Shaping a nanobody against ribosomal protein mL53

A phenylalanine sits on a loop of the large ribosomal subunit protein mL53 from Decapoda, and the starting nanobody gathered side chains from its framework and all three CDR loops around it. Nearby lay a strand and a partly charged helix.

Target sequence: MALPFLYHGAITRSAGIFSALAKQCSLLSLKPVKKIEFTFDPFAENAVVVRNALDYFHQGKVRDTNPNCVVKTTIVNDRSESTILVKLVDDKKILFKANNLSTLDILVQYNHLVSSKAKAEESADIAKPKLTKSQKKR

Starting nanobody: QVQLVESGGGLVQAGGSLRLSCAASGSTLRIYDAGWYRQAPGKQRDFLAVIMPRDLPFYADSVKGRFTISRDNAKNTAYLQMNSLKVEDTAVYYCAAIFYYSETRAYWGQGTQVTVSS

The two are predicted to dock like this:
């Protein structure tokens, strides 16, 4: 990804966080997703988290993992909390609320909860009822 | 210190066109997102358009097809081309931007008046 690398180069971020973002971006899959919806006010203070995630999901390589996935972006003007709503093909829903999350947090959790389902179908390595692992960690 | 300077507002007859510009001063910071909003007297500020990286635009339904947002990265400037203007488009128009390396803070221009006469 050229733009994130140009960002990261020599400025305010460490090479480690940039490498982590690039790794997570390479794992993104929309295969198990029926619809993903990004809702945010682009100029509210905490919107950058969801907007950066949106940029990763609009990349052609990610869109090509499931061309039939509906990708919807709703721009609001009320400074409400930014969200990503993921509706899976099995009708389960995952909601990311951007307050208290970084973009890296969202990508890591998305890959753990969603992209892993695509991987499990291909390799059959993911053990059964895995949603329990992600719900708490607590 | 980054500032946004709007230009291109003014008086135009209905059916006419205007092109608004939003230039960022502070030449080392590049626009990440740029957007346009408007506010008519007694109304809330309305979202019109935003342009995101890789020139990805989103529009409010009320202006889709009539307004076009664009950017010139070499000039660090965003534009709003407004065609087929209506009296209802009369408002103060504001640009907003988020910049690379300062991405947690939105910057706003002071506004430029657009008046559409019948």
């Amino acid at each position: 990804m050229a733009l994130p690398f140009l960002y990261h180069g020599a400025i305010t971020r460490s090479a480690g966080i940039f490498s982590a973002l690039a790794k997570q971006c390479s794992l993104l899959s929309l295969k198990p997703v029926k619809k993903i919806e990004f809702t945010f006010d682009p100029f509210a203070e905490n919107a950058v988290v969801v907007r950066n995630a949106l940029d990763y999901f609009h990349q052609g390589k990610v869109r090509d993992t499931n061309p039939n996935c509906v990708v919807k972006t709703t721009i609001v003007n009320d400074r409400s909390e930014s969200t990503i709503l993921v509706k899976l093909v099995d009708d389960k829903k995952i909601l990311f609320k951007a307050n208290n999350l970084s973009t890296l947090d969202i990508l890591v959790q998305y890959n753990h909860l969603v992209s892993s389902k695509a991987k499990a179908e291909e390799s059959a390595d993911i053990a059964k009822p895995k949603l329990t692992k992600s719900q708490k960690k607590r | 210190q980054v500032q946004l300077v709007e230009s291109g507002g003014g008086l135009v007859q209905a059916g006419g066109s205007l092109r608004l510009s939003c230039a960022a001063s502070g030449s080392t910071l590049r626009i990440y997102d740029a957007g346009w909003y408007r506010q008519a007297p007694g109304k809330q500020r309305d979202f019109l358009a935003v342009i995101m990286p890789r020139d990805l635009p989103f529009y409010a339904d009320s202006v889709k097809g009539r307004f076009t947002i664009s950017r010139d990265n070499a000039k660090n400037t965003a534009y709003l081309q407004m065609n087929s203007l209506k009296v209802e488009d009369t408002a103060v128009y504001y640009c907003a931007a988020i910049f690379y390396y300062s991405e947690t803070r939105a910057y706003w221009g002071q506004g430029t008046q657009v008046t559409v006469s019948s």

Nothing here was measured, and every structure and outcome is a computed prediction. Numbering runs sequentially along each chain, with no antibody scheme, which makes that phenylalanine the target's Phe43. Each design was built on the best so far, called the reference.

The first change was M52F in CDR2, where the binder's methionine lay against the target's Phe40 and Arg51. The predicted call was enhanced binding, and this became the reference. Phe52 kept both partners and added the target's Pro42 and Leu54, so the broad ring probably covered this largely nonpolar patch more fully.

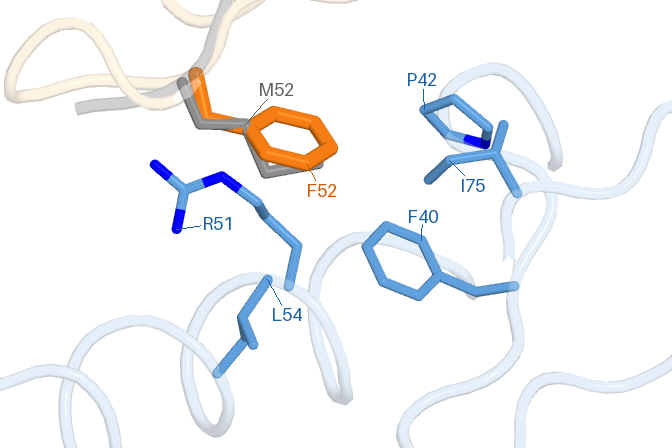
M52F, with the old side chain in gray, the new one in orange, and target residues Phe40, Pro42, Arg51, Leu54 and Ile75 in blue. These views use one predicted model apiece and draw its polar contacts as dashes; the discussion ignores those that don't recur across predictions.

Y32F and V50M came together. Tyr32 in CDR1 had hydrogen-bonded to the target's Asn52, and Val50 in CDR2 had touched its Pro42, Phe43 and Ile75. Set against the reference, the variant was a weaker predicted binder and was dropped. Phe32, lacking the hydroxyl, only grazed Asn52, while Met50 met the target's Arg51 instead. The nanobody shifted, drawing its Phe52 off Phe40 and Pro42. Either change could have been responsible.

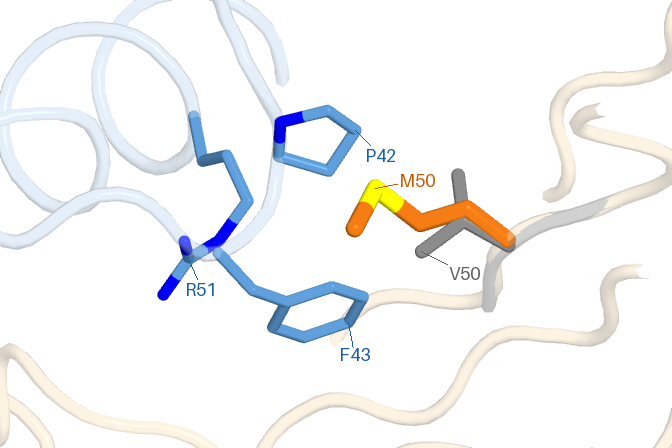
V50M near target Pro42, Phe43 and Arg51, with the old binder laid onto the new pose.

Next were G35Y in CDR1, where glycine just brushed the target's Phe43, and P53E in CDR2, where proline rested on its Arg51. The pair was expected to weaken binding greatly. No reliable pose emerged. Tyrosine may have crowded Phe43, or losing proline may have loosened the loop.

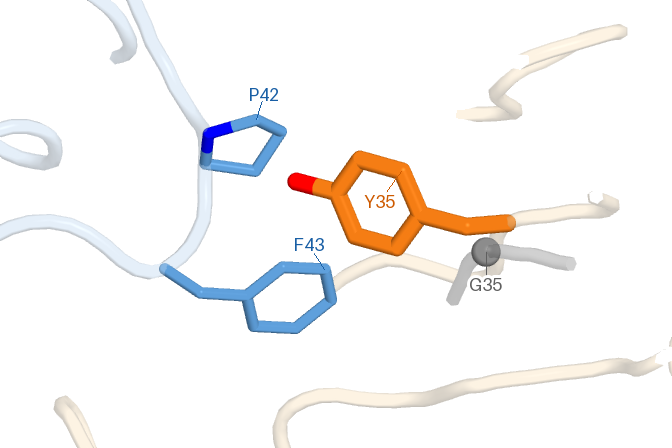
G35Y beside target Pro42 and Phe43.

G35K changed only that glycine at the edge of Phe43. Placed in the reference, it shifted predicted binding very unfavorably, again without a trustworthy pose. There is probably little room here for a large side chain, charged or not.

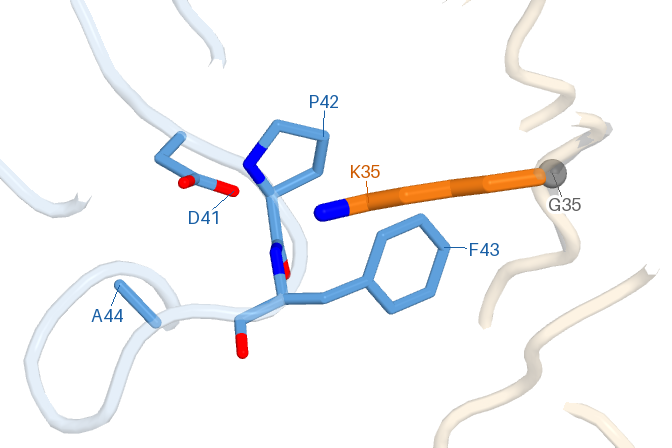
G35K laid onto the earlier pose, with target Asp41, Pro42, Phe43 and Ala44.

L56I altered a CDR2 leucine that leaned on the target's His58. The prediction was reduced binding, so leucine stayed. Ile56 found no lasting contact, suggesting that moving the branch closer to the backbone spoiled the fit against the histidine.

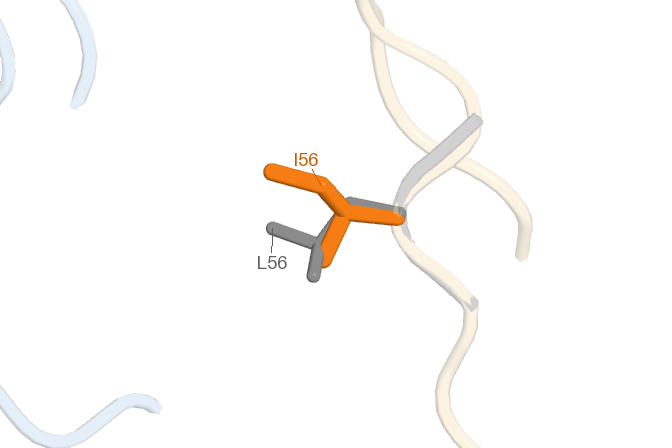
L56I, with the old binder laid onto the new pose.

F58V replaced a CDR2 ring that sat against the target's Leu54 and Thr73. This variant was a much stronger predicted binder and became the reference. Val58 settled on the target's strand at Thr73 and Ile75. Elsewhere, the binder's Leu56 reached Leu54, and its Ile98 and Glu103 engaged the target's Arg51, the latter through a backbone hydrogen bond. The smaller side chain probably let the surfaces seat more closely.

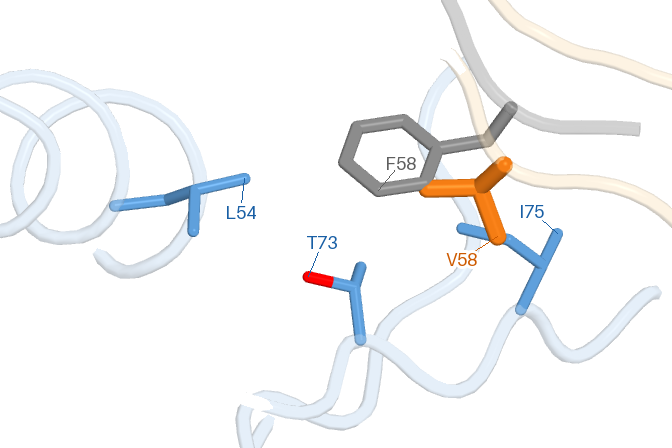
F58V with target Leu54, Thr73 and Ile75.

V58I and E103P changed that valine on Thr73 and Ile75, along with the CDR3 glutamate bonded to Arg51. Together they were expected to weaken binding sharply. Ile58 kept the strand contacts, but Pro103 lost the hydrogen bond, and the packing just gained by the binder's Leu56 and Ile98 disappeared. Extra bulk, proline's constrained backbone or both may have undone the closer fit.

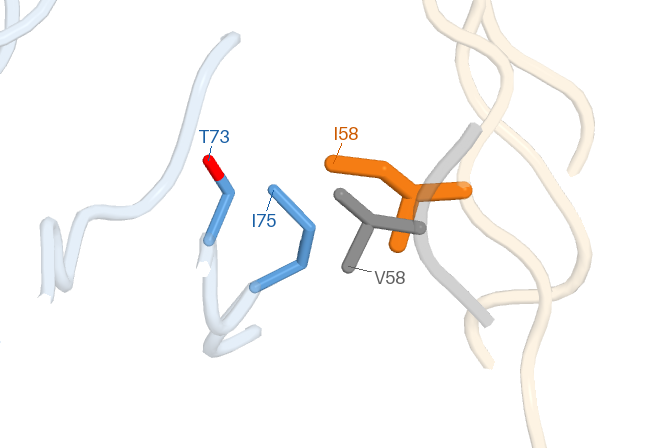
V58I with target Thr73 and Ile75.

Y32H replaced the tyrosine touching the target's Arg51 and Asn52, while R105F replaced a CDR3 arginine with no regular partner. They left predicted binding about where it was, and the reference stood. His32 still lay against Arg51 but lost the Asn52 hydrogen bond, and Phe105 stayed unengaged. That bond may therefore be dispensable.

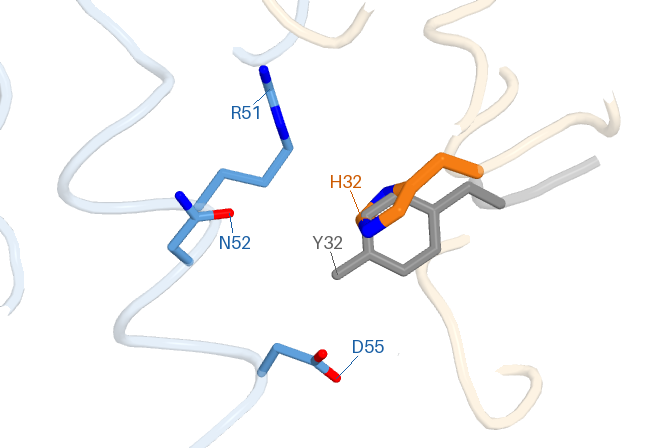
Y32H with target Arg51, Asn52 and Asp55.

V58K returned to the binder's valine on Thr73 and Ile75. The predicted call was greatly reduced binding. The complex had no dependable pose, but a long, charged side chain plausibly suits this strand surface poorly, since burying it would strip water from its charge.

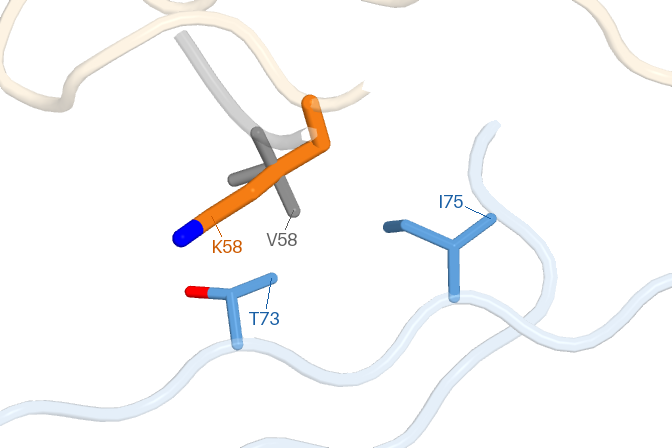
V58K with target Thr73 and Ile75.

R54N and E103D followed. Arg54 in CDR2 had formed a salt bridge with the target's Asp55 and lain against its His58, while the binder's Glu103 held the backbone bond to Arg51. The variant was modelled as a far weaker binder than the reference. Neither new residue kept a steady contact, and the binder's Phe52 left Pro42 and Leu54. Losing the salt bridge probably contributed, though the two effects could not be separated.

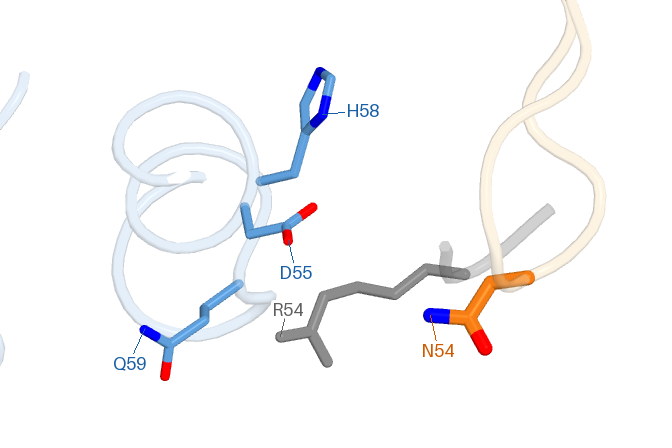
R54N with target Asp55, His58 and Gln59.

G35D and F52D replaced the glycine beside Phe43 and the ring that by now spanned the target's Phe40, Pro42, Arg51, Leu54 and Ile75. They were expected to weaken binding severely. No credible pose remained to inspect, but both changes put a negative charge against mostly nonpolar surface, which is usually costly.

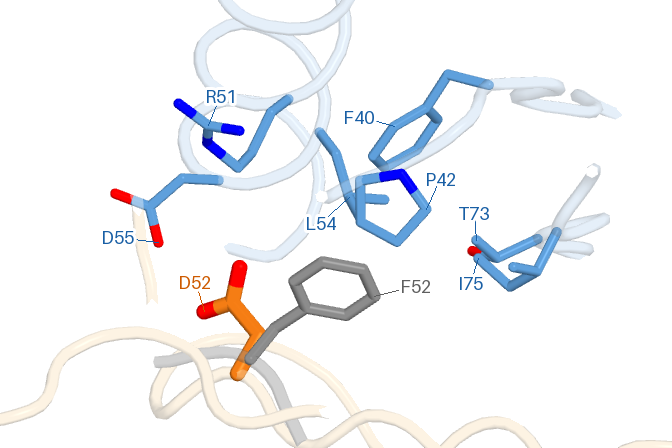
F52D laid onto the earlier pose, with target residues including Phe40, Pro42, Arg51, Leu54 and Ile75.

R54K swapped the arginine on the target's Asp55 and His58, and S102D changed a CDR3 serine with no stable contact. In the reference, they shifted predicted binding unfavorably. Neither Lys54 nor Asp102 held on to the target, and the binder's Phe52, Leu56 and Ile98 lost some packing. Positive charge alone seemed insufficient, perhaps because lysine lacks arginine's flat, hydrogen-bonding guanidinium group.

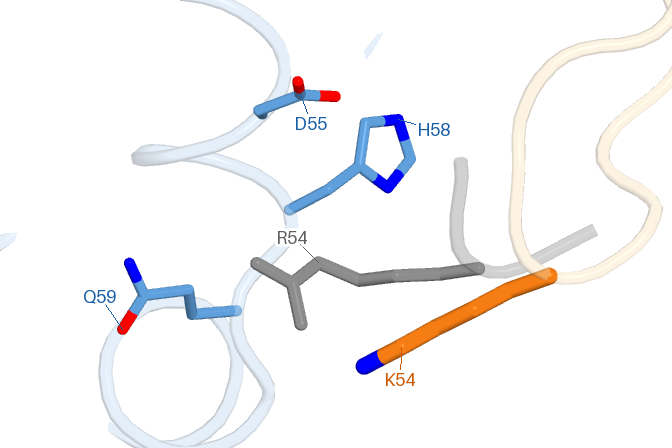
R54K with target Asp55, His58 and Gln59.

R54S changed the same salt-bridging arginine on its own. The prediction was far weaker binding. Ser54 scarcely reached the target's Asp55, and the binder's Phe52 and Leu56 lost contacts too. This isolated the arginine's importance and suggested that it also steadied the neighboring CDR2 packing.

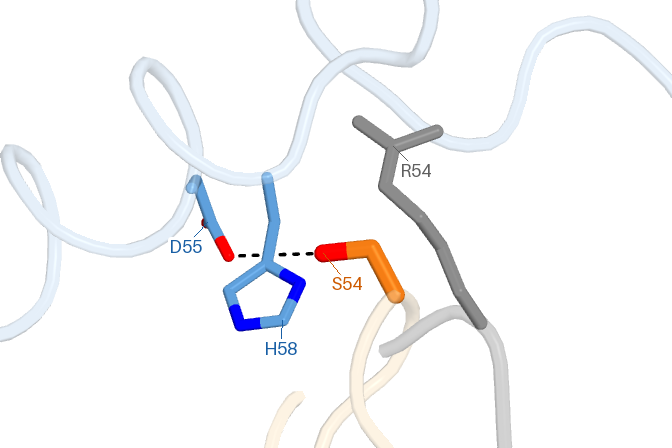
R54S near target Asp55 and His58, with the old binder laid onto the new pose.

Y32K and L56P replaced the tyrosine on the target's Arg51 and Asn52 and the leucine on its Leu54 and His58. Against the reference, this was a much weaker predicted binder. Lys32 formed a salt bridge with the target's Asp55, the binder's Arg54 lost its own, and Pro56 had no steady partner. Lysine may have competed for the aspartate, or proline may have reshaped CDR2.

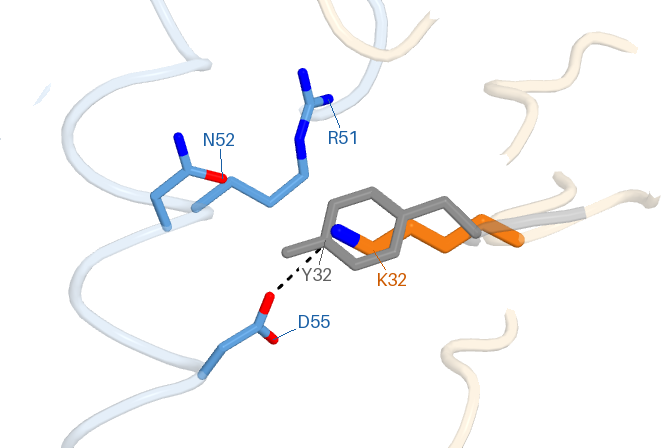
Y32K with target Arg51, Asn52 and Asp55.

D33T replaced a CDR1 aspartate salt-bridged to the target's Arg51, alongside S102D at the unengaged CDR3 serine. The pair was expected to improve binding, and both changes entered the reference. Thr33 gave up the salt bridge and rested against the target's Phe43, while Asp102 made no consistent contact. A neutral side chain with a methyl group may suit that ring better, although neither change was tried alone.

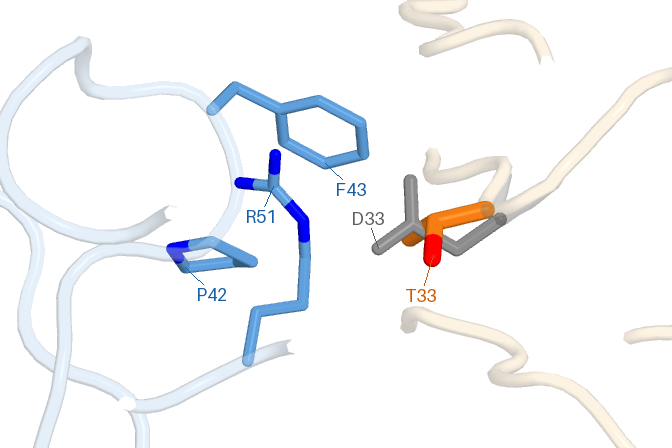
D33T with target Pro42, Phe43 and Arg51.

R54S was then paired with A96P. The binder's Arg54 had engaged the target's Asp55, His58 and Gln59, and Ala96 in CDR3 had touched its Phe43. The changes moved predicted binding unfavorably and were not kept. Pro96 stayed against Phe43, but Ser54 merely skimmed His58, so the missing salt bridge was the likelier cause.

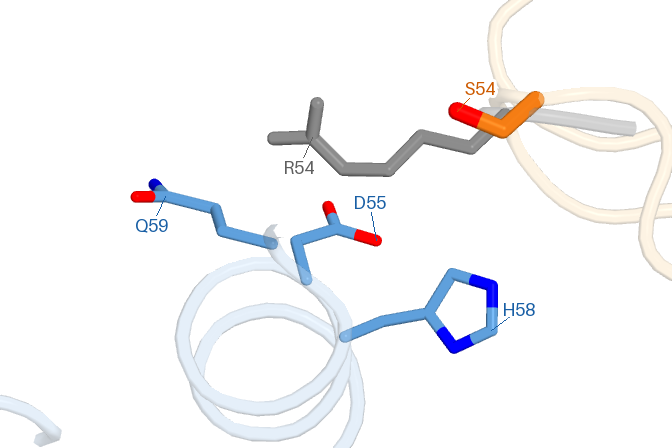
R54S with target Asp55, His58 and Gln59.

The best design overall carried D33T, M52F, F58V and S102D. It had a confidently modelled interface and was predicted to bind far better than the starting nanobody.

Final nanobody: QVQLVESGGGLVQAGGSLRLSCAASGSTLRIYTAGWYRQAPGKQRDFLAVIFPRDLPVYADSVKGRFTISRDNAKNTAYLQMNSLKVEDTAVYYCAAIFYYDETRAYWGQGTQVTVSS

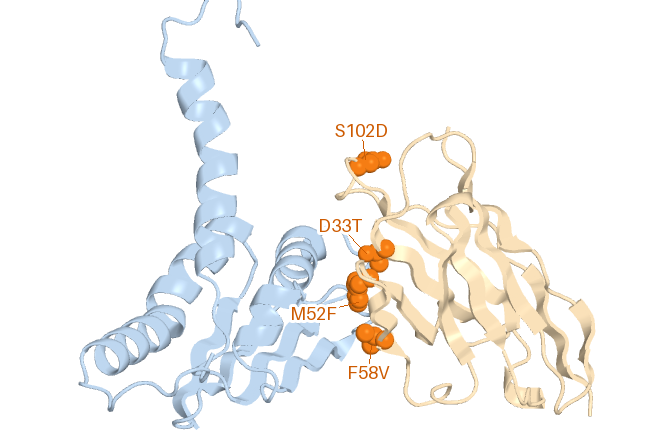
The whole final complex, with the target in pale blue, the binder in pale orange and the side chains that differ from the start as orange spheres.

Against this target, the predictions favor a CDR2 that combines fitted nonpolar packing with a salt bridge. That means phenylalanine at binder position 52 over the target's Phe40, Pro42 and Leu54, leucine at 56 against its Leu54 and His58, and a compact valine at 58 on its Thr73 and Ile75. Binder position 54 calls for arginine facing the target's Asp55, a contact that lysine, asparagine and serine did not maintain.

Around the target's Phe43, the predictions favor keeping the binder's Gly35 and the uncharged lining of Tyr37, Val50, Ala96, Ile98 and Ala106. Thr33 fits there too, though its benefit was seen only alongside Asp102. They argue against bulk or charge at binder position 35, charge at 52 or 58, and changes that pull CDR2 off the helix or break the backbone bond between the binder's Glu103 and the target's Arg51.